# Side-chain chemistry of a helical minibinder at a helix and loop site on CutA

Target, the divalent-cation tolerance protein CutA from Gammaproteobacteria: MASFILLRVSTPNQEIAGAIAEELVGKHLAASVHVTGPIDTTYWWKDRIHDGVEWQCEARTHESLECRVMQVIANLHPYEVPEIFSQKLQAITPEYEAWLTRYTTGKANS

Starting design, a minibinder of 90 residues: PTEAELRREAKMTSIGVYVVYYAVVRQVRKAERAGNDERILEAAKEILKGLREIVEAHARYMKPEVAADLREDISNLLRKVDRMLAEARQ

Here is the predicted structure of the unmutated complex.
């Protein structure tokens, strides 16, 4: 049964991405968050093509925490509708799976 | 200003507070690794006191859980910084 996800959100600057990463890891809502950027973007907005620069947070977490992760992101994100999505994360090794569990749901914290 | 505008301003303020707060967290982490560098810790303390004032000035229109989380986080980090300063001055 797949239980882990990669959750990605784009942010308008590195400082917000950093704050999201610190909050999620510090509250055990993600085992790790990778911050990447700057990334050039091209996108549709209000019937025009725009370009810009953004950063991305990629959180490694358990699917049961998705709602709490979304709440943190909503509180820290300046946009009403941020670019955010998730993908299934299949941990290949038992050691990596145990590490993910330890730092999210806490099953391994004993 | 409308209530919606005040809540948007409070949200943008809270985002700014979080950004600065976590910048301070990183500086305290660096100072800890460097043997509790007093100049970094004293600057961190002053910044955190300023953040606390900003939170209280805008708390009315912040989400209650956001204001509560910020108050708690800032207080906890202030206590940590005070402890580290006391250790550095022994």
């Amino acid at each position: 049964m797949a239980s882990f996800i990669l959750l990605r959100v784009s942010t308008p600057n590195q400082e917000i991405a950093g704050a999201i990463a610190e909050e999620l890891v510090g509250k055990h809502l993600a085992a790790s968050v990778h911050v990447t950027g700057p990334i050039d973007t091209t996108y549709w907005w209000k019937d025009r093509i725009h370009d810009g620069v953004e950063w991305q947070c990629e959180a490694r977490t358990h699917e049961s925490l998705e709602c709490r992760v979304m709440q943190v992101i909503a509180n820290l994100h300046p946009y009403e509708v941020p670019e955010i999505f998730s993908q299934k994360l299949q941990a290949i090794t038992p050691e990596y799976e145990a590490w993910l569990t330890r730092y999210t749901t806490g099953k391994a914290n004993s | 200003p409308t209530e919606a505008e005040l809540r948007r301003e409070a949200k943008m303020t809270s985002i700014g507070v979080y950004v600065v707060y976590y910048a301070v967290v990183r500086q305290v982490r660096k100072a800890e690794r460097a043997g509790n560098d007093e100049r970094i810790l004293e600057a961190a303390k002053e910044i955190l006191k300023g953040l606390r004032e900003i939170v209280e000035a805008h708390a009315r229109y912040m989400k209650p859980e956001v204001a509560a989380d910020l108050r708690e986080d800032i207080s906890n980090l202030l206590r940590k910084v005070d402890r580290m300063l006391a250790e550095a001055r022994q």

## The site and the starting interface

The site on CutA combined two surfaces. One was helical and ran from Glu15 to Lys27, with Ile16 and Ala19 offering nonpolar surface and Glu22 and Glu23 offering negative charge. The other comprised Gln71, Ala74, Asn75 and Leu76 at a helix end, followed by the loop residues His77, Pro78 and Tyr79.

The starting design met this site mainly with its first helix. Binder Met12, Ile15, Tyr18, Val19 and Tyr22 supplied packing, Lys11 hydrogen-bonded to the target backbone at Ala74 and His77, and Arg29 formed a salt bridge with target Glu22. Binder Lys63, in a loop, hydrogen-bonded to target Asn75. On the third helix, Val66 packed on Asn75, while Asp69 and Asp73 lay near target Glu23, and Asp69 also paired with target Lys27.

Structures and binding effects alike were computed, not measured; however plausible, they remain predictions. Each variant was compared with the best design so far, and its mutations were carried forward only if it was predicted to improve on that design.

## The third helix and the middle of the first

The first variant carried glutamate in place of Gln27 and asparagine in place of Asp73. Interaction with the target was predicted to be favoured, and both mutations were carried forward. Residue 27 had no steady target contact before or after. Asp73 had placed a negative charge close to target Glu23, whereas Asn73 touched Glu23 and Lys27 only lightly. Relief of charge repulsion is a likely reason, although the two mutations were not separated.

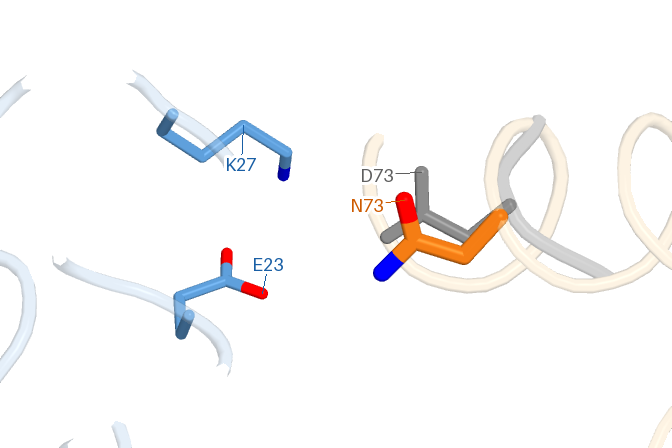
Close-up of asparagine in place of Asp73, with the old side chain in gray, the new one in orange, and target Glu23 and Lys27 in blue. In every panel, a dashed line is a polar contact in that particular model; the text goes by what most predictions agree on, which may be fewer bonds.

The next variant carried threonine in place of Ile15 and leucine in place of Tyr22. Its affinity for the target was estimated to be far lower than that of the best design so far. Thr15 kept contact with target Ile16 and Pro78 but exchanged packing on Leu76 for a hydrogen bond to that residue's backbone. Leu22 still packed on Ala19, Glu22 and Glu23 but lost the tyrosine's hydrogen bond to Glu23. Binder Lys63 also switched from Asn75 to a salt bridge with target Glu80. The new polar contacts probably did not repay the lost nonpolar packing and hydrogen bonds.

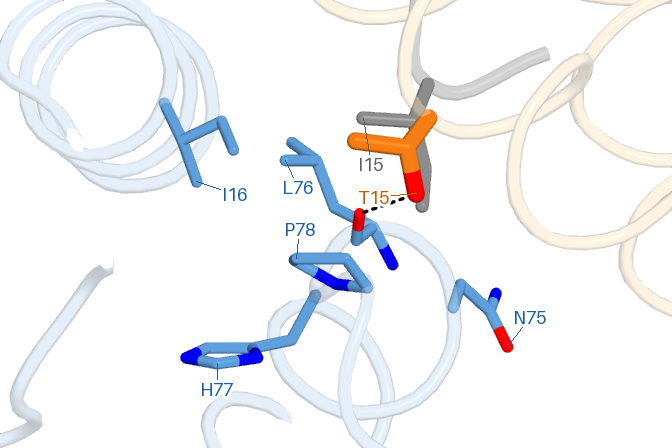
Close-up of threonine in place of Ile15, with target Ile16, Asn75, Leu76, His77 and Pro78.

Aspartate in place of Glu65 was then combined with alanine in place of Asp69. Affinity was predicted to be diminished versus the best design so far. Glu65 had only grazed target Gln71 and Asn75, and Asp65 kept just the light touch on Asn75. Asp69 had sat between an unfavourable neighbour, Glu23, and a favourable one, Lys27; Ala69 made no steady contact with either. The lost salt bridge to Lys27 may have outweighed the relief near Glu23.

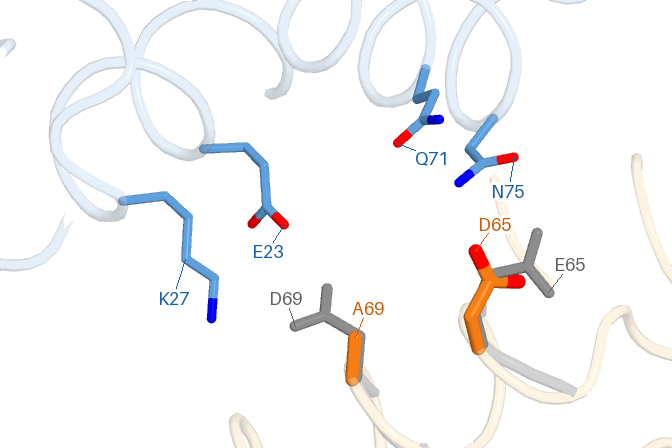
Close-up of alanine in place of Asp69 and aspartate in place of Glu65, with target Glu23, Lys27, Gln71 and Asn75.

Another variant carried valine in place of Met12 and serine in place of Glu65. Interaction with the target was predicted to be disfavoured. Met12 had packed on target Pro78, a contact that the shorter valine did not make. Ser65 likewise lost the slight contacts of Glu65 with Gln71 and Asn75. The reduced reach at position 12 offers a plausible reason, but the effect of each mutation remains unresolved.

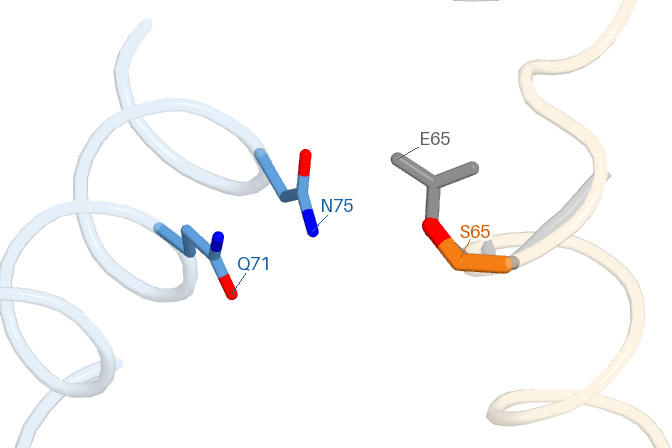
Close-up of serine in place of Glu65, with target Gln71 and Asn75.

## The acidic helix and its nonpolar neighbours

Aspartate in place of Tyr22 was paired with isoleucine in place of Arg26. The variant's affinity was estimated to be far lower than that of the best design so far. Tyr22 had packed on target Ala19, Glu22 and Glu23 and hydrogen-bonded to Glu23, while Arg26 had formed a salt bridge with Glu22. The model did not settle on a reliable placement, so the replacement contacts cannot be read. Adding a negative charge and removing a positive one beside two glutamates would be expected to cause repulsion.

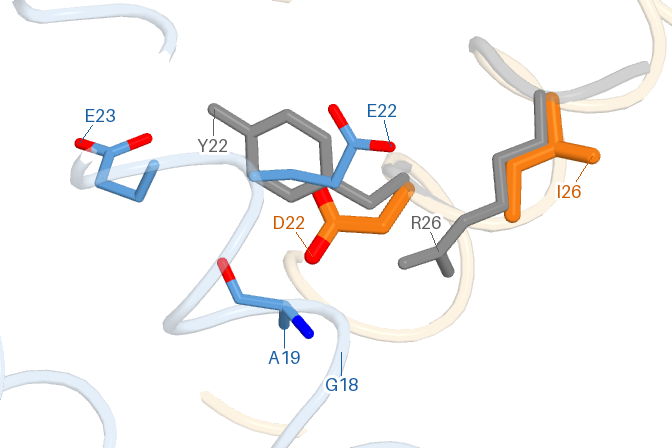
Close-up of aspartate in place of Tyr22 and isoleucine in place of Arg26, laid onto the earlier design's pose, with target Gly18, Ala19, Glu22 and Glu23.

The following variant carried threonine in place of Val19 and lysine in place of Asp69. Affinity was predicted to be greatly diminished versus the best design so far. Val19 had packed on target Glu15 and Ile16, and Asp69 had paired with Lys27 while lying near Glu23. No dependable bound arrangement was predicted for the variant. Lysine at position 69 would replace attraction to Lys27 with repulsion, and this may have contributed, as may the more polar threonine.

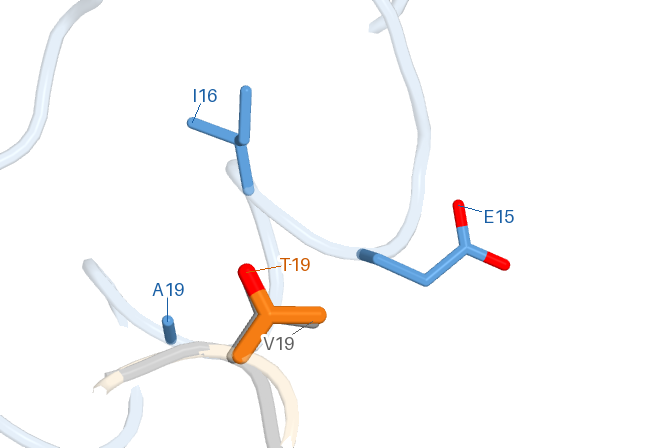
Close-up of threonine in place of Val19, laid onto the earlier design's pose, with target Glu15, Ile16 and Ala19.

Serine in place of Ile15 was tested with glutamate in place of Arg29. Interaction with the target was predicted to be strongly disfavoured. Ile15 had packed on target Ile16, Leu76 and Pro78, and Arg29 had formed a salt bridge with Glu22. The altered interface was too uncertain to interpret contact by contact. Serine offers far less nonpolar surface, and glutamate would face Glu22 with like charge; either could plausibly account for the loss.

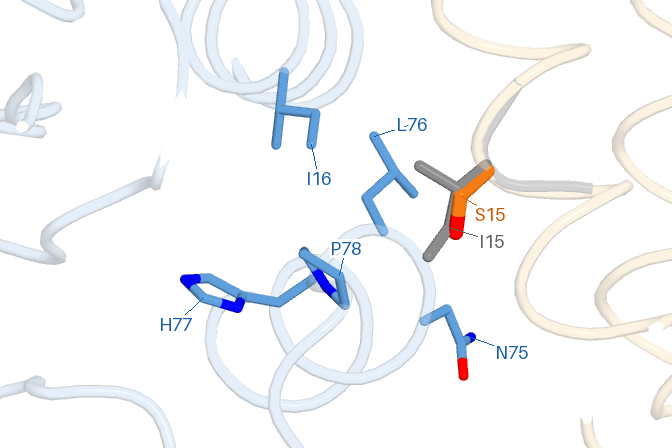
Close-up of serine in place of Ile15, laid onto the earlier design's pose, with target Ile16, Asn75, Leu76, His77 and Pro78.

Glutamine in place of Tyr18 was combined with lysine in place of Arg26. The variant's affinity was estimated to be far lower than that of the best design so far. Gln18 still packed on target Leu76 and gained a hydrogen bond to the backbone of Asn75. Lys26 stayed against Glu22 without the salt bridge that Arg26 had made, and binder Tyr22 lost its hydrogen bond to Glu23. The loss of these polar links to the acidic helix, together with the missing aromatic ring at position 18, probably mattered more than the new bond.

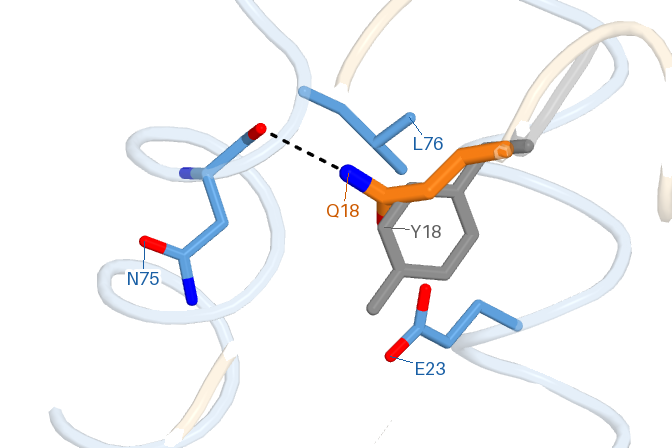
Close-up of glutamine in place of Tyr18, with target Glu23, Asn75 and Leu76.

## Tyr18, Ile15 and the loop around Pro78

The next variant carried phenylalanine in place of Tyr18 and asparagine in place of Arg29. Affinity was predicted to be diminished versus the best design so far. Phe18 retained the packing on target Leu76 and added contact with Glu23, and binder Asn73 gained a hydrogen bond to Glu23. Asn29, however, had no steady contact where Arg29 had bridged to Glu22. Loss of that positive charge is the likelier reason, although the tyrosine's missing hydroxyl cannot be excluded.

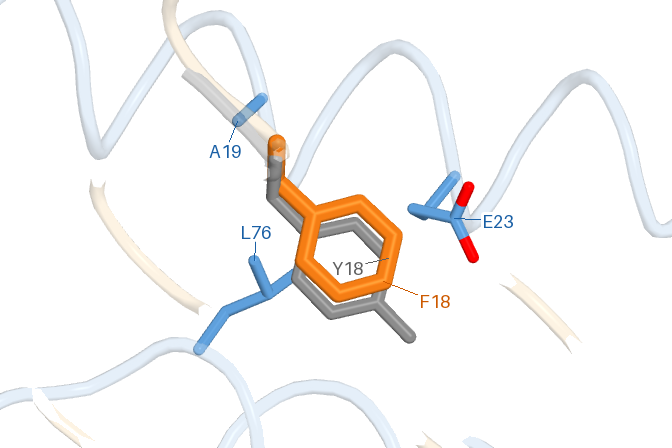
Close-up of phenylalanine in place of Tyr18, with target Ala19, Glu23 and Leu76.

Leucine in place of Ile15 accompanied glutamine in place of Glu65. Interaction with the target was predicted to be strongly disfavoured. Leu15 kept its packing on target Leu76 and Pro78 but lost Ile16. Gln65 touched Gln71 and Asn75 as lightly as Glu65 had. Elsewhere, binder Met12 lost Pro78 and Lys63 lost its hydrogen bond to Asn75, while Asn73 gained one to Glu23. Leucine is as nonpolar as isoleucine but differently branched, so a poorer fit at position 15 is a reasonable inference.

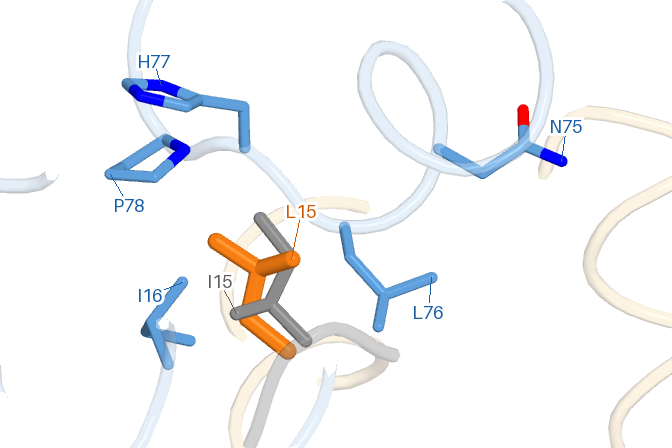
Close-up of leucine in place of Ile15, with target Ile16, Asn75, Leu76, His77 and Pro78.

Glutamate in place of Tyr18 was then joined by tyrosine in place of Lys63. The variant's affinity was estimated to be far lower than that of the best design so far. Tyr18 had packed on target Leu76, and Lys63 had hydrogen-bonded to Asn75. The new contacts could not be assigned with any assurance. A charged side chain is poorly suited to nonpolar Leu76, which may explain part of the loss; the share due to position 63 is unknown.

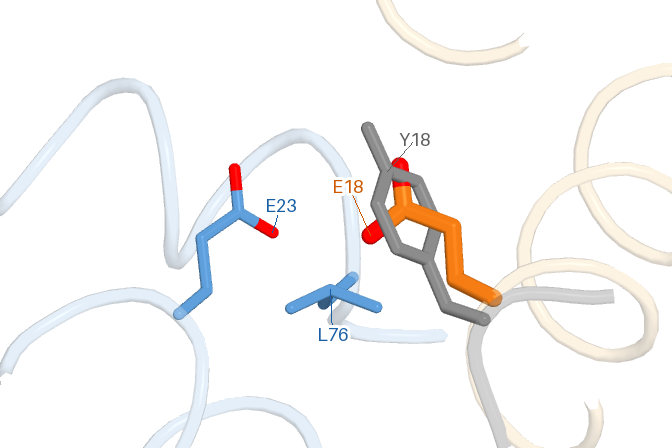
Close-up of glutamate in place of Tyr18, with target Glu23 and Leu76.

Isoleucine in place of Arg8 was combined with valine in place of Glu65. Affinity was predicted to be greatly diminished versus the best design so far. Arg8 had hydrogen-bonded to the backbone of target Pro78, whereas Ile8 made no steady contact. Val65 retained only a slight touch on Asn75. Isoleucine's side chain cannot hydrogen-bond, so the lost link to the loop is a probable contributor.

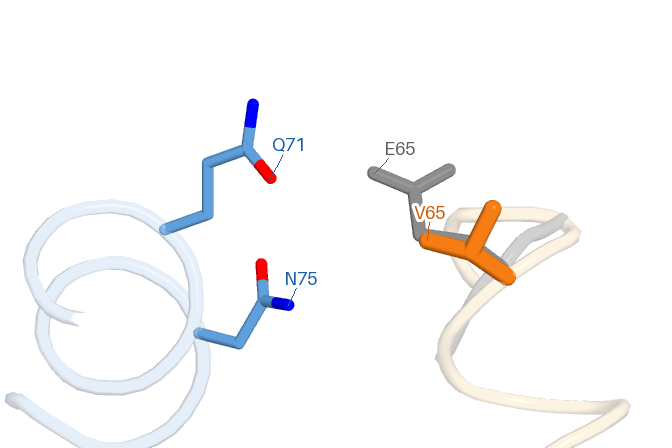
Close-up of valine in place of Glu65, with target Gln71 and Asn75.

## Contacts from Glu22 to Pro78

Tyrosine in place of Arg26 was introduced with glutamate in place of Val66. Interaction with the target was predicted to be strongly disfavoured. Arg26 had formed a salt bridge with target Glu22, and Val66 had packed on Asn75. The model gave no trustworthy view of what replaced them. Tyrosine lacks arginine's positive charge, which would leave Glu22 less well answered, but the effect of position 66 was not isolated.

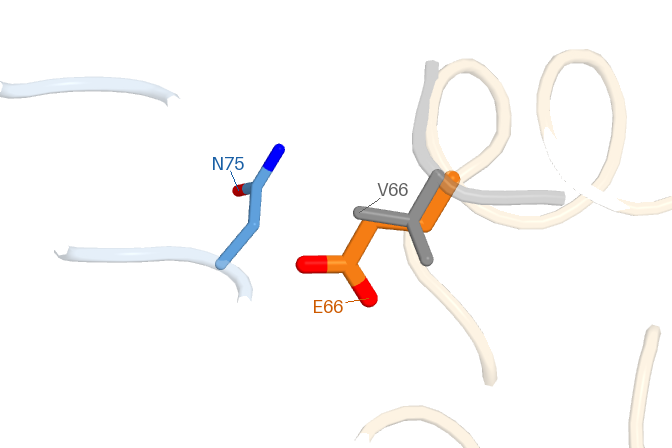
Close-up of glutamate in place of Val66, with target Asn75.

A further variant carried valine in place of Met12 and proline in place of Asp69. Its affinity was estimated to be far lower than that of the best design so far. Met12 had packed on target Pro78, and Asp69 had paired with Lys27 despite its closeness to Glu23. The predicted complex was too unsure to show new contacts. Proline commonly disrupts helices, so damage to the third helix is a plausible reason alongside the lost side-chain contacts.

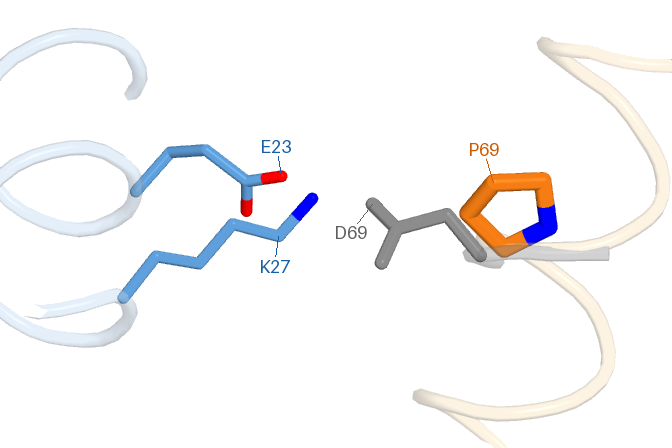
Close-up of proline in place of Asp69, with target Glu23 and Lys27.

Valine in place of Ile15 was tested together with asparagine in place of Arg29. Affinity was predicted to be greatly diminished versus the best design so far. Ile15 had packed on target Ile16, Leu76 and Pro78, and Arg29 had bridged to Glu22. Contacts in the variant could not be resolved reliably. Valine is nonpolar but smaller, and asparagine is uncharged, so weaker packing and a lost charge pair may both have contributed.

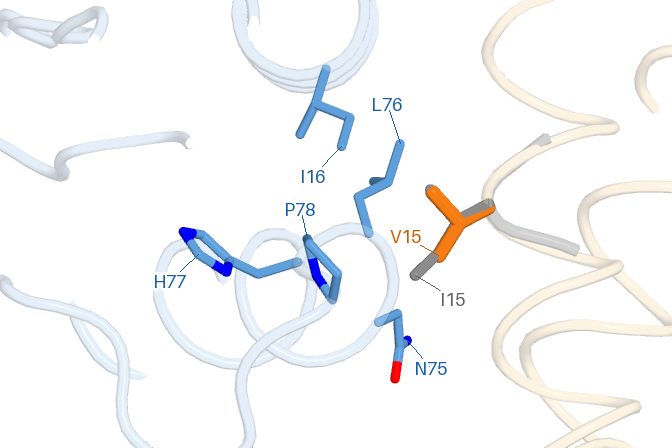
Close-up of valine in place of Ile15, with target Ile16, Asn75, Leu76, His77 and Pro78.

Threonine in place of Tyr18 came with phenylalanine in place of Tyr22. Interaction with the target was predicted to be strongly disfavoured. Thr18 still packed on target Leu76, and Phe22 still packed on Ala19, Glu22 and Glu23. The hydrogen bond from residue 22 to Glu23 was gone. Since phenylalanine differs from tyrosine only by the missing hydroxyl, that lost bond is a likely contributor, along with the smaller side chain at position 18.

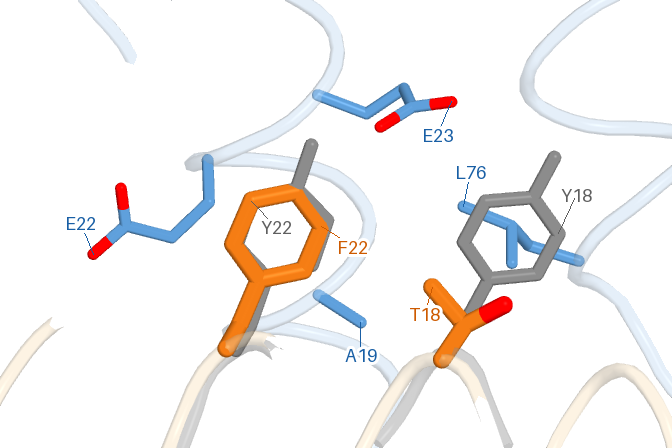
Close-up of phenylalanine in place of Tyr22 and threonine in place of Tyr18, with target Ala19, Glu22, Glu23 and Leu76.

Tyrosine in place of Lys11 was paired with isoleucine in place of Arg29. The variant's affinity was estimated to be far lower than that of the best design so far. Lys11 had hydrogen-bonded to the target backbone at Ala74 and His77, and Arg29 had formed its salt bridge with Glu22. No firm binding arrangement emerged for the variant. Removing two positively charged side chains, one of them beside a glutamate, probably cost important polar contacts.

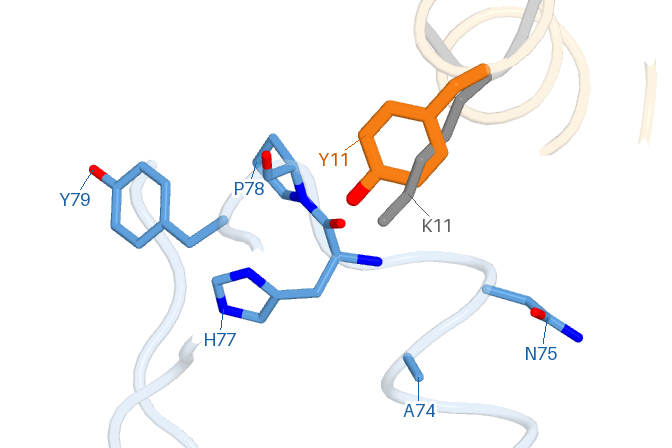
Close-up of tyrosine in place of Lys11, laid onto the earlier design's pose, with target Ala74, Asn75, His77, Pro78 and Tyr79.

## Around Glu23 and away from the contact surface

The next variant carried lysine in place of Arg29 and asparagine in place of Asp69. Affinity was predicted to be retained from the best design so far, and neither mutation was carried forward. Lys29 only grazed target Glu22, but Asn69 hydrogen-bonded to both Glu23 and Lys27, and binder Asn73 gained a hydrogen bond to Glu23. These gains may have balanced the weakened and lost salt bridges.

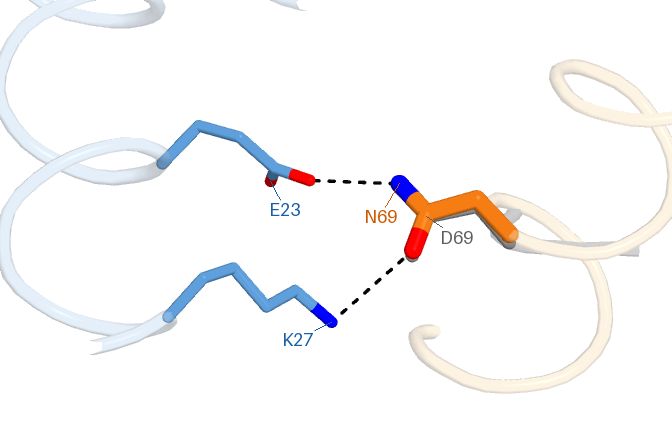
Close-up of asparagine in place of Asp69, with target Glu23 and Lys27.

Glycine in place of Ala44 was combined with valine in place of Ala67. Interaction with the target was predicted to be favoured, and both mutations were carried forward. Residue 44, on the second helix, and residue 67, on the third, had no steady target contact before or after. The contacts therefore do not explain the gain, nor can it be assigned to either mutation.

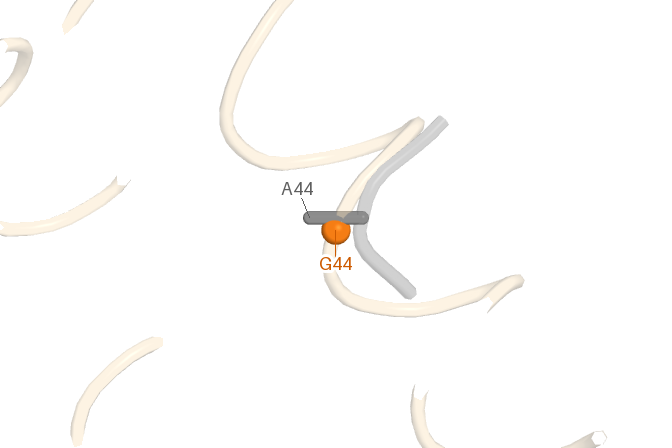
Close-up of glycine in place of Ala44, with no target residue close enough to be drawn.

## The assembled complex

The best design overall combined glutamate at position 27, asparagine at 73, glycine at 44 and valine at 67. Its affinity was predicted to be far higher than that of the starting design. The main contacts of the first helix were preserved, and Asn73 was modelled with hydrogen bonds to target Glu23 and Lys27.

Final design: PTEAELRREAKMTSIGVYVVYYAVVREVRKAERAGNDERILEAGKEILKGLREIVEAHARYMKPEVVADLRENISNLLRKVDRMLAEARQ

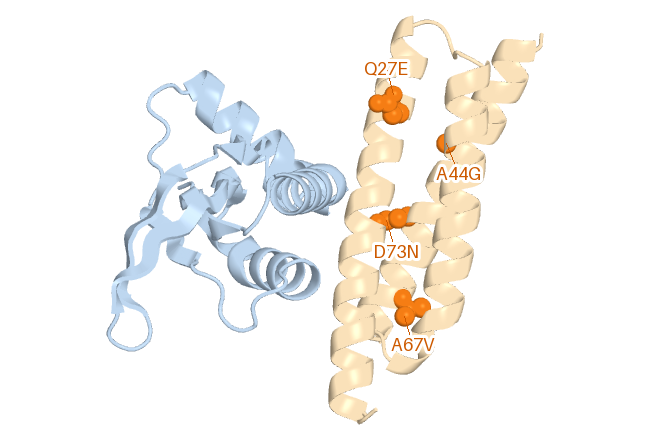
The whole final complex, with the target in pale blue, the binder in pale orange, and the side chains that differ from the start as orange spheres.

## What this site wants from a binder

The predictions favoured a first helix with a nonpolar, well-fitted centre. Isoleucine at position 15 suited target Ile16, Leu76 and Pro78; threonine, serine, leucine and valine all appeared in variants with large predicted losses. Methionine at 12 and valine at 19 were also favoured, though always tested alongside other mutations.

Tyrosine was favoured at 18 and 22. At 22, leucine and phenylalanine kept the packing but lost the hydrogen bond to target Glu23, suggesting that both ring and hydroxyl were useful. At 18, the variant with phenylalanine had a smaller predicted loss than those with glutamine, glutamate or threonine, but the partner mutations differed.

Near target Glu22, the predictions favoured positive charge. Arginine at 29 was best supported: variants with neutral or negative replacements lost affinity, while lysine was tolerated together with asparagine at 69. Arginine was also favoured at 26, where even lysine accompanied a large loss. Lysine at 11 and arginine at 8 appeared useful for reaching the target backbone around the loop.

Close to Glu23 and Lys27, an uncharged polar side chain looked suitable at 73. Position 69 accepted aspartate or, in one paired variant, asparagine; alanine, lysine and proline accompanied losses. The predictions advise against extra negative charge facing the glutamates and against polar or undersized replacements in the nonpolar centre. Lysine at 63 and valine at 66 were best left in place, on thinner evidence. Position 65 remained unresolved because its contacts were slight and its partners could account for the losses. The gain linked to 44 and 67 showed that residues outside the interface can matter too, for reasons the contacts do not reveal.